Researcher: The target is the sulfur reduction protein DsrE from Thermoplasmatales, possibly just one domain of it: MKVVIQVSEKEKIPMGNIVGTHIAVLKDVETVEVVFLESAIIATTHEDMIKPLLEDKKIIVMACRTSMEMNNIKETDLVKGVSATPMGGFIEIVRRQQEGWYYIHV

The starting binder is an antibody Fv: VH: EVQLVESGGGLVQPGGSLRLSCAASGFNVGLYEMHWVRQAPGKGLEWVGALEGIDKAYYNSNLKSRFTISRDTSKNTVYLQMNSLRAEDTAVYYCARINTDLPGNSLGYWGQGTLVTVSS VL: DIQMTQSPSSLSASVGDRVTITCRASESISHLLSWYQQKPGKAPKLLIYNADYLQSGVPSRFSGSGSGTDFTLTISSLQPEDFATYYCKQSGDKVWTFGQGTKVEIK

Predicted complex (target, then binder):
Amino acid sequence: MKVVIQVSEKEKIPMGNIVGTHIAVLKDVETVEVVFLESAIIATTHEDMIKPLLEDKKIIVMACRTSMEMNNIKETDLVKGVSATPMGGFIEIVRRQQEGWYYIHV
Amino acid sequence: EVQLVESGGGLVQPGGSLRLSCAASGFNVGLYEMHWVRQAPGKGLEWVGALEGIDKAYYNSNLKSRFTISRDTSKNTVYLQMNSLRAEDTAVYYCARINTDLPGNSLGYWGQGTLVTVSS
Amino acid sequence: DIQMTQSPSSLSASVGDRVTITCRASESISHLLSWYQQKPGKAPKLLIYNADYLQSGVPSRFSGSGSGTDFTLTISSLQPEDFATYYCKQSGDKVWTFGQGTKVEIK
């Protein structure tokens, strides 16, 4: 089972960490992807905000490319272990659902 | 399974044009960043360009005036249009897809390549 | 454009040797570097991404290190199947560049 988690509000970054790590503990969960978008994009340049996600091998942390551009964030500004989405972050979420992933909005 | 198959290579005269195709299977080309990489005989790898979004492409600075990347999602195919070809464009042209199974900006899936020879 | 300088351009080594290949970027690319292996007549194969993450299915004798401008690929115990050319590639900006390659020959 694979899960994609949307975190769009900076106030939800702590809950994004909790939901992401708790779902990754589940035996039947193979992969968790956490996508930070909009005001939550600041998490992707601050290791302390997302450290629990980065330490889990099941968890992929993604930065919305559109939100990065709107906030003047370059790929070299991202915390190690964070990837920019290939396209916009909502397209990333659609892509994962098309691949059969479960979706959670935090 | 992800597969990429290039076609359309061949012999072309200097100043000519050629369109390469990359037929994809196992994923939707409209949802993935797609790249072209070339290799002249006996030489190293050279990045040609990428198609990031519907209308957004980035190119090797030396090629951008002559080369265009596009796609047709109904055929699940990516194209490389090459114009004003020169002898130095002689190369094997690879189609590649970004790796999205793990974090990183890397090319995890490659086609077999198609040879373009620019010669009189 | 960011220039990638790879060293050495070629080397000869024996089975069991430790092999080290370096890449230097003309400006900081943080951790945004990947390593590829290419055998004659074949497409390149991804080995290492994000400087030091091992791609699935790649033997553990391969490892990567570095950040910023200086990066290293290490083969801890060279095997006969490791005869190939190795390339680094930067993705620190929208225009990507490869290093010129390092040919590894087995003595």
């Amino acid at each position: 089972m694979k899960v994609v988690i949307q975190v769009s509000e900076k106030e939800k970054i702590p809950m994004g960490n909790i939901v992401g790590t708790h779902i990754a503990v589940l035996k039947d969960v193979e992969t968790v992807e956490v996508v930070f978008l909009e005001s939550a994009i600041i998490a992707t340049t601050h290791e302390d905000m997302i450290k629990p996600l980065l330490e889990d091998k099941k968890i992929i942390v993604m930065a919305c490319r559109t939100s990065m551009e709107m906030n003047n964030i370059k790929e070299t500004d991202l915390v190690k272990g964070v990837s920019a989405t290939p396209m916009g972050g909502f397209i990333e979420i659609v892509r994962r659902q098309q691949e059969g992933w479960y979706y959670i909005h935090v | 399974e992800v597969q990429l198959v290039e076609s359309g290579g061949g012999l072309v005269q200097p100043g000519g044009s050629l369109r390469l195709s990359c037929a994809a299977s196992g994923f939707n080309v409209g949802l993935y960043e797609m790249h072209w990489v070339r290799q002249a005989p006996g030489k190293g790898l050279e990045w040609v360009g990428a198609l990031e979004g519907i209308d957004k492409a980035y190119y090797n600075s030396n090629l951008k005036s002559r080369f265009t990347i596009s796609r047709d999602t109904s055929k699940n195919t990516v194209y490389l249009q090459m114009n004003s070809l020169r002898a130095e464009d002689t190369a094997v042209y690879y189609c590649a897809r970004i790796n999205t199974d793990l974090p990183g900006n890397s090319l995890g899936y490659w086609g077999q390549g198609t040879l373009v020879t620019v010669s009189s | 454009d960011i220039q990638m300088t790879q060293s050495p351009s070629s080397l000869s080594a024996s089975v069991g040797d430790r092999v080290t290949i370096t890449c230097r970027a003309s400006e900081s690319i943080s951790h945004l570097l990947s390593w590829y292996q290419q055998k004659p007549g074949k497409a390149p194969k991804l080995l290492i991404y994000n400087a030091d993450y091992l791609q699935s299915g790649v033997p553990s004798r391969f490892s990567g290190s570095g950040s910023g401008t200086d990066f290293t690929l290490t083969i801890s115990s060279l095997q006969p199947e490791d005869f190939a050319t190795y390339y680094c590639k930067q993705s620190g900006d929208k225009v990507w560049t490869f290093g010129q390659g390092t040919k590894v020959e087995i003595k």

Where is the site?

Modeller: It covers a target loop from Lys80 to Met87, strand residues Ile60 and Met62, and helices bearing Arg65, Glu69, Glu75, Arg95 and Arg96. Numbering is sequential along each chain, and residues without a chain label are the target's. All structures and outcomes here are computed predictions, with no binding measured.

Researcher: Is the design with heavy-chain tyrosine 32 to histidine and glycine 104 to leucine predicted to bind better?

Modeller: No, predicted worse. The histidine stays against Arg95 but lacks the tyrosine's hydrogen bond to Glu99. The leucine trades a backbone hydrogen bond to Ser83 for contact with Met62, Thr85 and Pro86, while heavy-chain Ile98 and Asn105 lose contacts. Either change could be responsible.

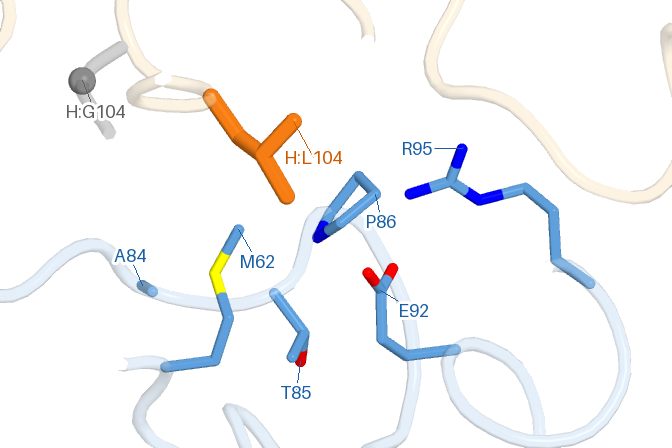
Heavy-chain glycine 104 to leucine near Met62 and Pro86, the old binder overlaid on the new pose, with old side chains gray, new orange and target residues blue. Here and below, any dashes link polar atoms that lie close in one sampled model; the description keeps to bonds found in a majority of the models.

Researcher: Would you keep heavy-chain glycine 53 to tyrosine with light-chain isoleucine 29 to phenylalanine?

Modeller: Drop them; predicted binding suffers badly. The glycine only grazes Met87, and the isoleucine Thr76. The rings may be too bulky, but the model cannot place this design reliably.

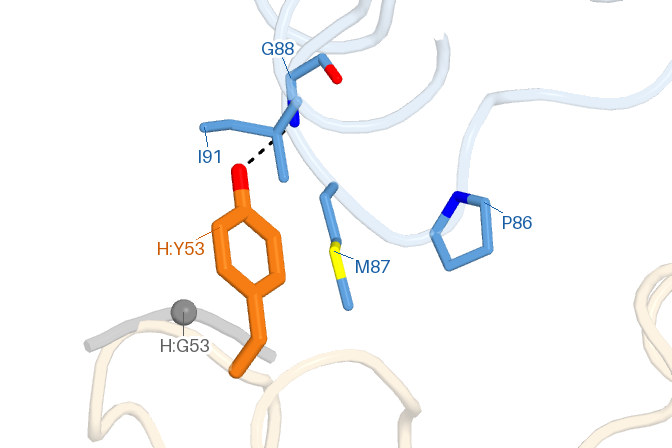
Heavy-chain glycine 53 to tyrosine, with Pro86, Met87 and Ile91.

Researcher: What does light-chain aspartate 52 to tryptophan do to target engagement?

Modeller: Probably much weaker engagement. The aspartate forms a salt bridge with Lys80, which tryptophan cannot. No dependable pose emerges, so lost charge and added bulk are both plausible causes.

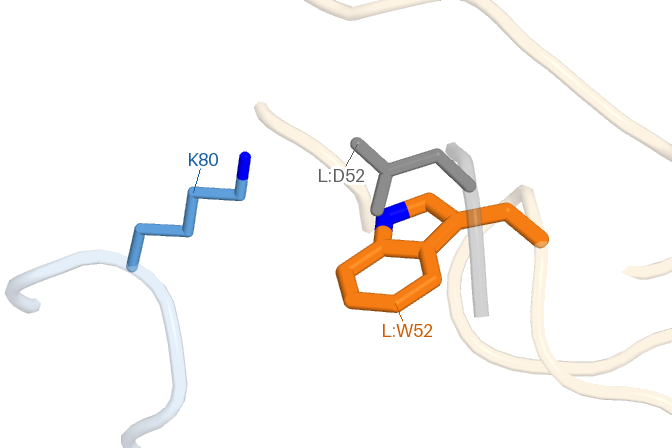
Light-chain aspartate 52 to tryptophan, with Lys80.

Researcher: After light-chain histidine 31 to alanine and lysine 94 to tryptophan, how well does it bind?

Modeller: Far less well, by prediction. The histidine rests against Lys80, and the lysine sits near the similarly charged Arg65. Removing that repulsion might seem helpful, but the pose becomes uncertain and the changes cannot be separated.

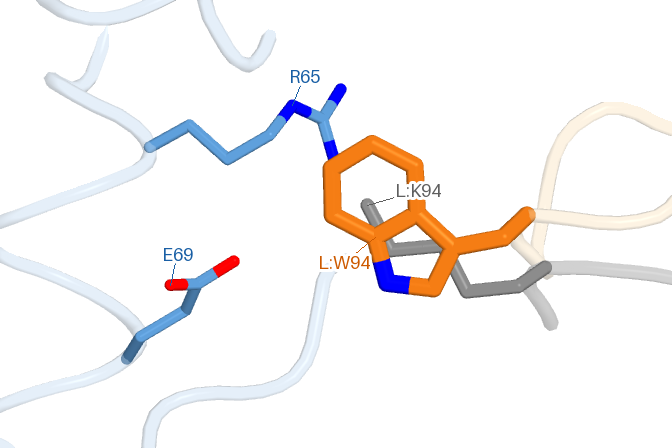
Light-chain lysine 94 to tryptophan, with Arg65 and Glu69.

Researcher: Is heavy-chain tyrosine 32 to arginine with light-chain isoleucine 29 to aspartate predicted to be better?

Modeller: No, predicted far worse, with no trustworthy pose. The arginine would bring positive charge toward Arg95, and the aspartate replaces a hydrophobic residue that may support its own loop. Either could hurt.

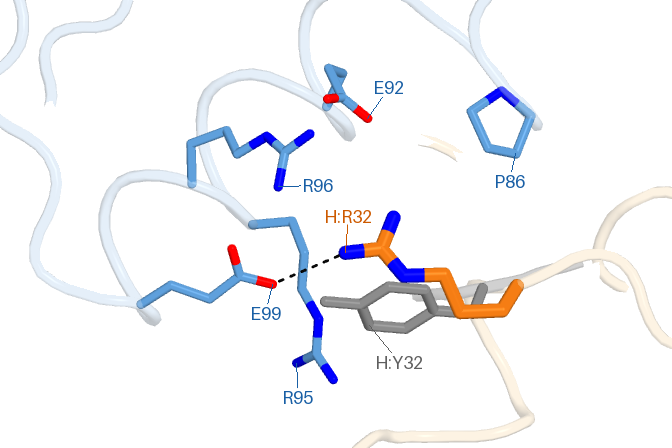
Heavy-chain tyrosine 32 to arginine, with Arg95, Arg96 and Glu99.

Researcher: Would you keep or drop heavy-chain proline 103 to tryptophan?

Modeller: Drop it; modelled binding suffers. Proline lies against Gly81, whereas tryptophan reaches Ile60 and hydrogen-bonds to Ser83. However, heavy-chain Gly104 and Asn105 lose their hydrogen bonds to Ser83 and Glu75, suggesting that proline holds CDR-H3 in a useful shape.

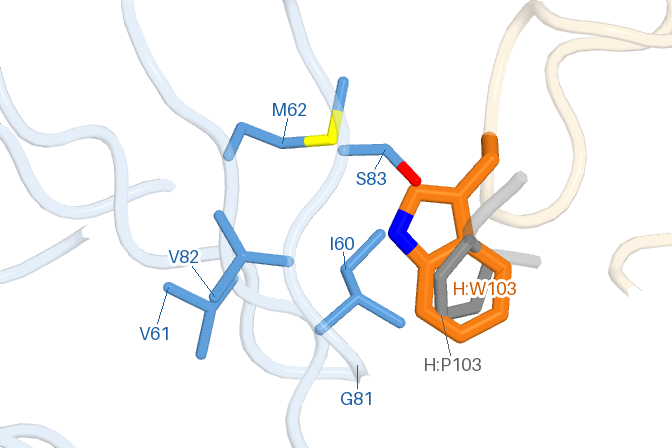
Heavy-chain proline 103 to tryptophan, with Ile60, Gly81 and Ser83.

Researcher: Predict the consequence of heavy-chain tyrosine 32 to aspartate.

Modeller: Probably stronger engagement, so this becomes the parent sequence. The tyrosine's contact with Arg95 and hydrogen bond to Glu99 give way to a salt bridge with Arg95. Heavy-chain Asn28 gains a hydrogen bond to Gln98. Charge pairing seems to pay, even though heavy-chain Arg97 now lies near Arg95.

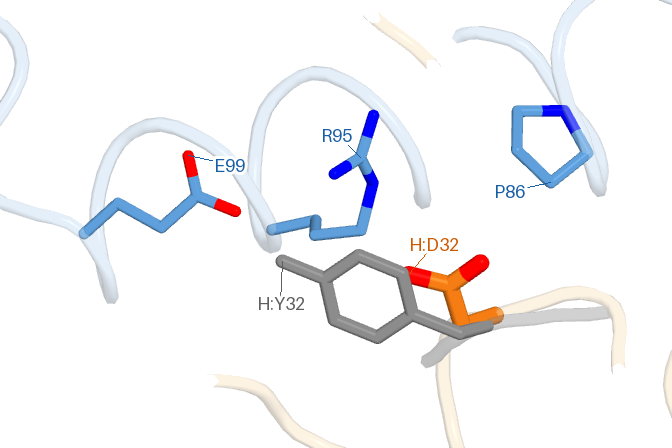
Heavy-chain tyrosine 32 to aspartate, with Arg95 and Glu99.

Researcher: How well does it bind after heavy-chain isoleucine 98 to glutamate and light-chain histidine 31 to tyrosine?

Modeller: Probably far less well than before. The positions still touch Pro86 and Lys80 respectively, but heavy-chain Asn28, Glu33 and Leu102 lose polar links to Gln98, Arg65 and Ser83. A charge against the nonpolar proline may be costly, though the tyrosine could also contribute.

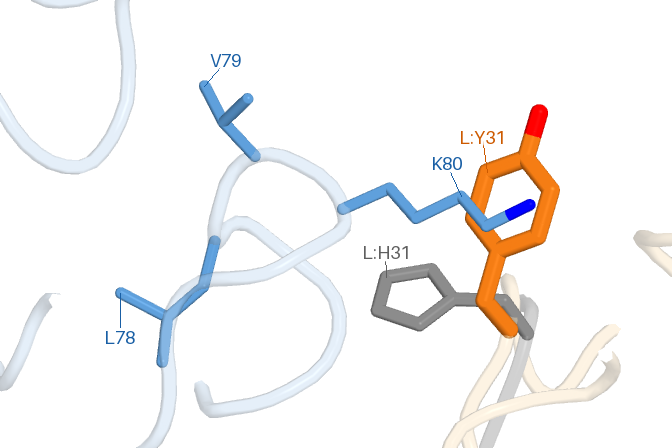
Light-chain histidine 31 to tyrosine, with Val79 and Lys80.

Researcher: Does heavy-chain glycine 53 to valine with light-chain histidine 31 to methionine predict a better binder?

Modeller: No, a far worse one is predicted, and its placement is unreliable. The glycine brushes Pro86 and Met87, where a branched side chain may not fit, but replacing the histidine beside Lys80 clouds that reading.

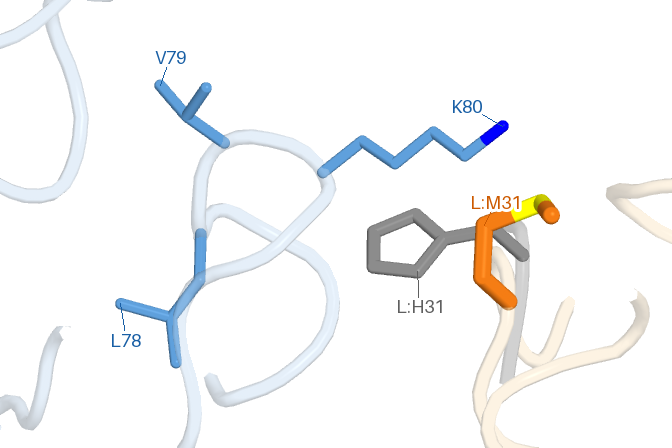
Light-chain histidine 31 to methionine, with Val79 and Lys80.

Researcher: Keep or drop heavy-chain glutamate 33 to glutamine with light-chain histidine 31 to serine?

Modeller: Keep them; predicted binding improves, and both enter the parent sequence. Glutamine gives up a salt bridge with Arg65 to lie against Pro86 and hydrogen-bond to its backbone, something an amide can do as a donor. The smaller serine maintains contact with Lys80. Neither change can be credited alone.

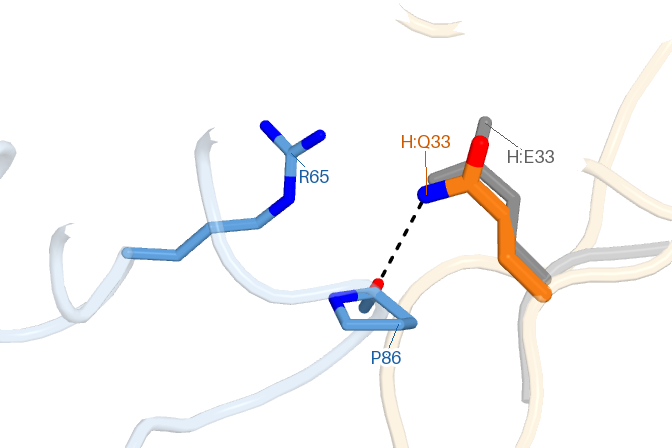
Heavy-chain glutamate 33 to glutamine, with Arg65 and Pro86.

Researcher: What follows from heavy-chain asparagine 105 to arginine and light-chain serine 31 to glutamate?

Modeller: Probably weaker engagement. Arginine turns a hydrogen bond with Glu75 into a salt bridge, but also presses against Arg65, where repulsion may offset the gain. The glutamate touches Lys80 without forming a salt bridge, and heavy-chain Asp101 leaves Ile60.

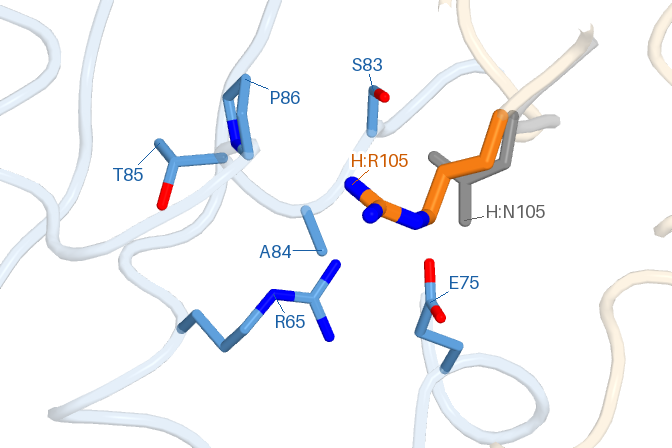
Heavy-chain asparagine 105 to arginine, with Arg65 and Glu75.

Researcher: After light-chain aspartate 52 to glutamate, how well does it bind?

Modeller: Probably less well than the parent sequence. The Lys80 salt bridge survives, but light-chain Tyr53 loses Lys80, heavy-chain Asp101 loses Ile60, and heavy-chain Asp32 loses its bridge to Arg95. The longer side chain may shift the whole binder.

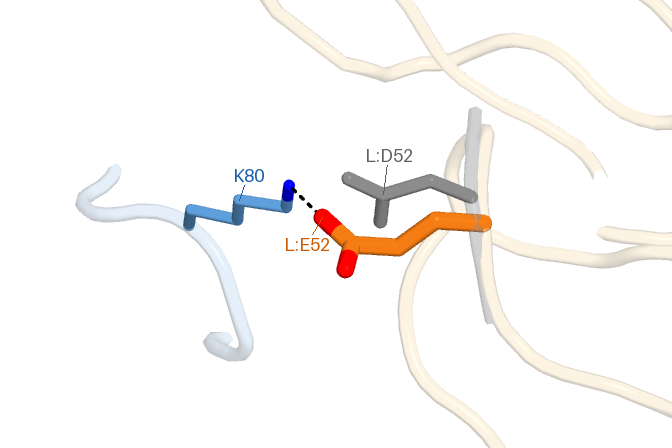
Light-chain aspartate 52 to glutamate, with Lys80.

Researcher: Is heavy-chain glutamate 52 to tyrosine predicted to be an improvement?

Modeller: No, predicted comparable, so the parent sequence stands. Tyrosine still leans on Arg65, giving up both the salt bridge there and an unfavorable closeness to Glu69. Those effects may cancel.

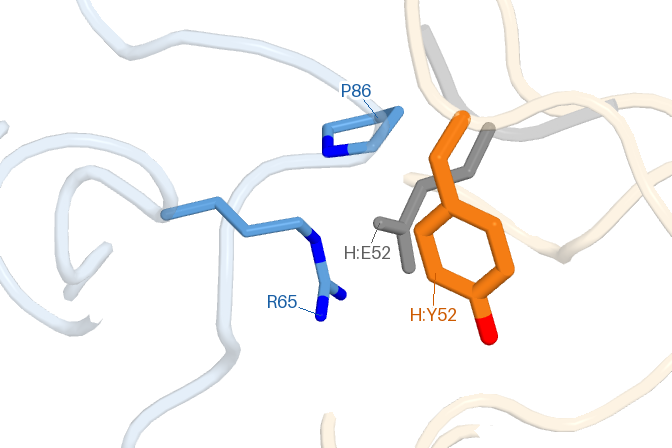
Heavy-chain glutamate 52 to tyrosine, with Arg65 and Pro86.

Researcher: Would you keep heavy-chain aspartate 101 to asparagine with heavy-chain glycine 104 to histidine?

Modeller: Drop them; computed binding suffers. The neutral asparagine loses the Arg96 salt bridge and Ile60 contact. Histidine meets Pro86, where glycine only skimmed Ser83. Heavy-chain Tyr58 and Leu102 gain contacts, but these apparently cannot compensate, as heavy-chain Asn28 and Asp32 also part from Gln98 and Arg95.

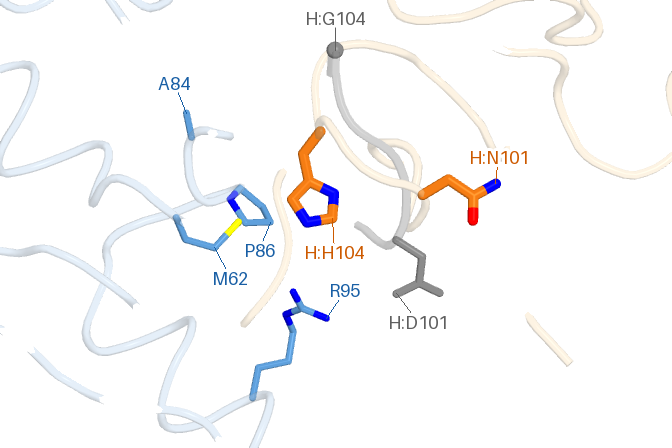
Heavy-chain glycine 104 to histidine and aspartate 101 to asparagine, with Met62, Pro86 and Arg95, the old binder overlaid on the new pose.

Researcher: What do you expect from heavy-chain glycine 53 to alanine with light-chain lysine 94 to tyrosine?

Modeller: Probably much weaker engagement. Alanine grazes Met87 as glycine does, and tyrosine removes the charge near Arg65 without finding a lasting contact. The contacts do not explain so large a loss.

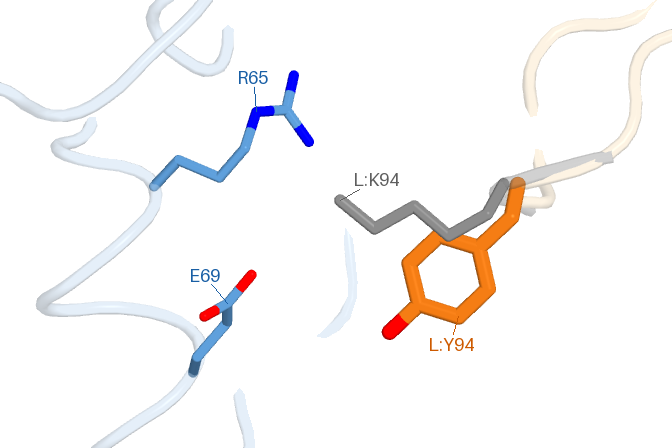
Light-chain lysine 94 to tyrosine, with Arg65 and Glu69.

Researcher: And how well does it bind after light-chain serine 91 to asparagine?

Modeller: Probably better than before, so the change is carried forward. Both residues make only glancing contact with Glu75, but heavy-chain Asn105 switches its hydrogen bond from Glu75 to the backbone of Ala84. The benefit may be indirect, through the seating of CDR-H3.

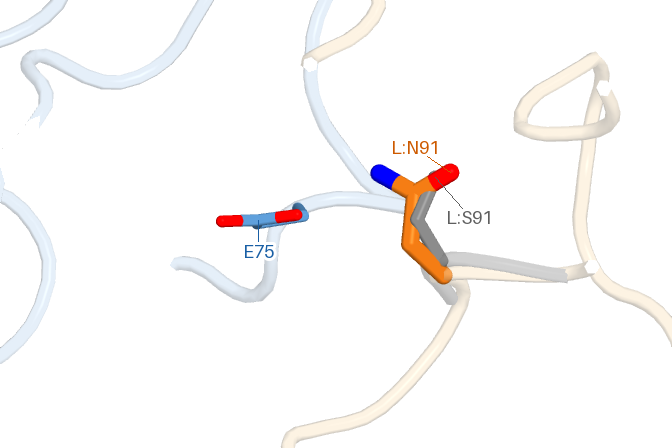
Light-chain serine 91 to asparagine, with Glu75.

Researcher: Which design is best overall?

Modeller: That one, predicted to bind far better than the start, with a confidently modelled interface. It carries heavy-chain Asp32 and Gln33 and light-chain Ser31 and Asn91: VH: EVQLVESGGGLVQPGGSLRLSCAASGFNVGLDQMHWVRQAPGKGLEWVGALEGIDKAYYNSNLKSRFTISRDTSKNTVYLQMNSLRAEDTAVYYCARINTDLPGNSLGYWGQGTLVTVSS VL: DIQMTQSPSSLSASVGDRVTITCRASESISSLLSWYQQKPGKAPKLLIYNADYLQSGVPSRFSGSGSGTDFTLTISSLQPEDFATYYCKQNGDKVWTFGQGTKVEIK

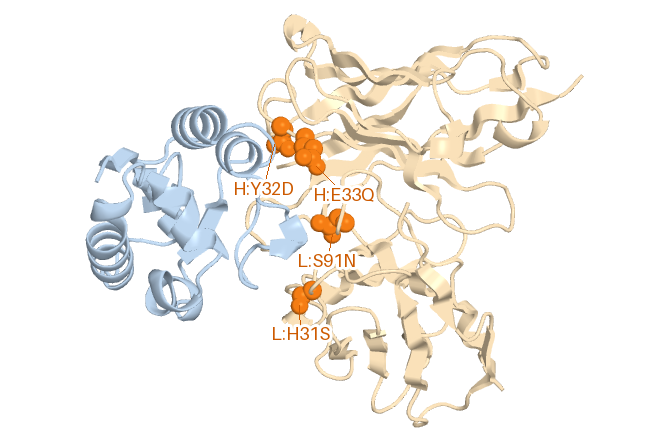
The final complex, target pale blue and binder pale orange, with changed side chains as orange spheres.

Researcher: What does this target want from a binder?

Modeller: The predictions favor short acidic side chains facing its basic residues: heavy-chain Asp32 at Arg95, light-chain Asp52 at Lys80 and, less directly tested, heavy-chain Asp101 at Arg96. Along the target loop they favor backbone hydrogen bonds, from heavy-chain Gln33 to Pro86 and from CDR-H3 to Ser83 and Ala84, with heavy-chain Pro103 and Gly104 retained. Light-chain 31 accepts a small serine, light-chain 91 prefers asparagine to serine, and heavy-chain 52 tolerates glutamate or tyrosine.

They disfavor bulk at heavy-chain 103 and 104 and longer side chains at light-chain 52. Replacing heavy-chain Gly53, light-chain Ile29 or light-chain Lys94 also looks risky, although each is only changed alongside another residue.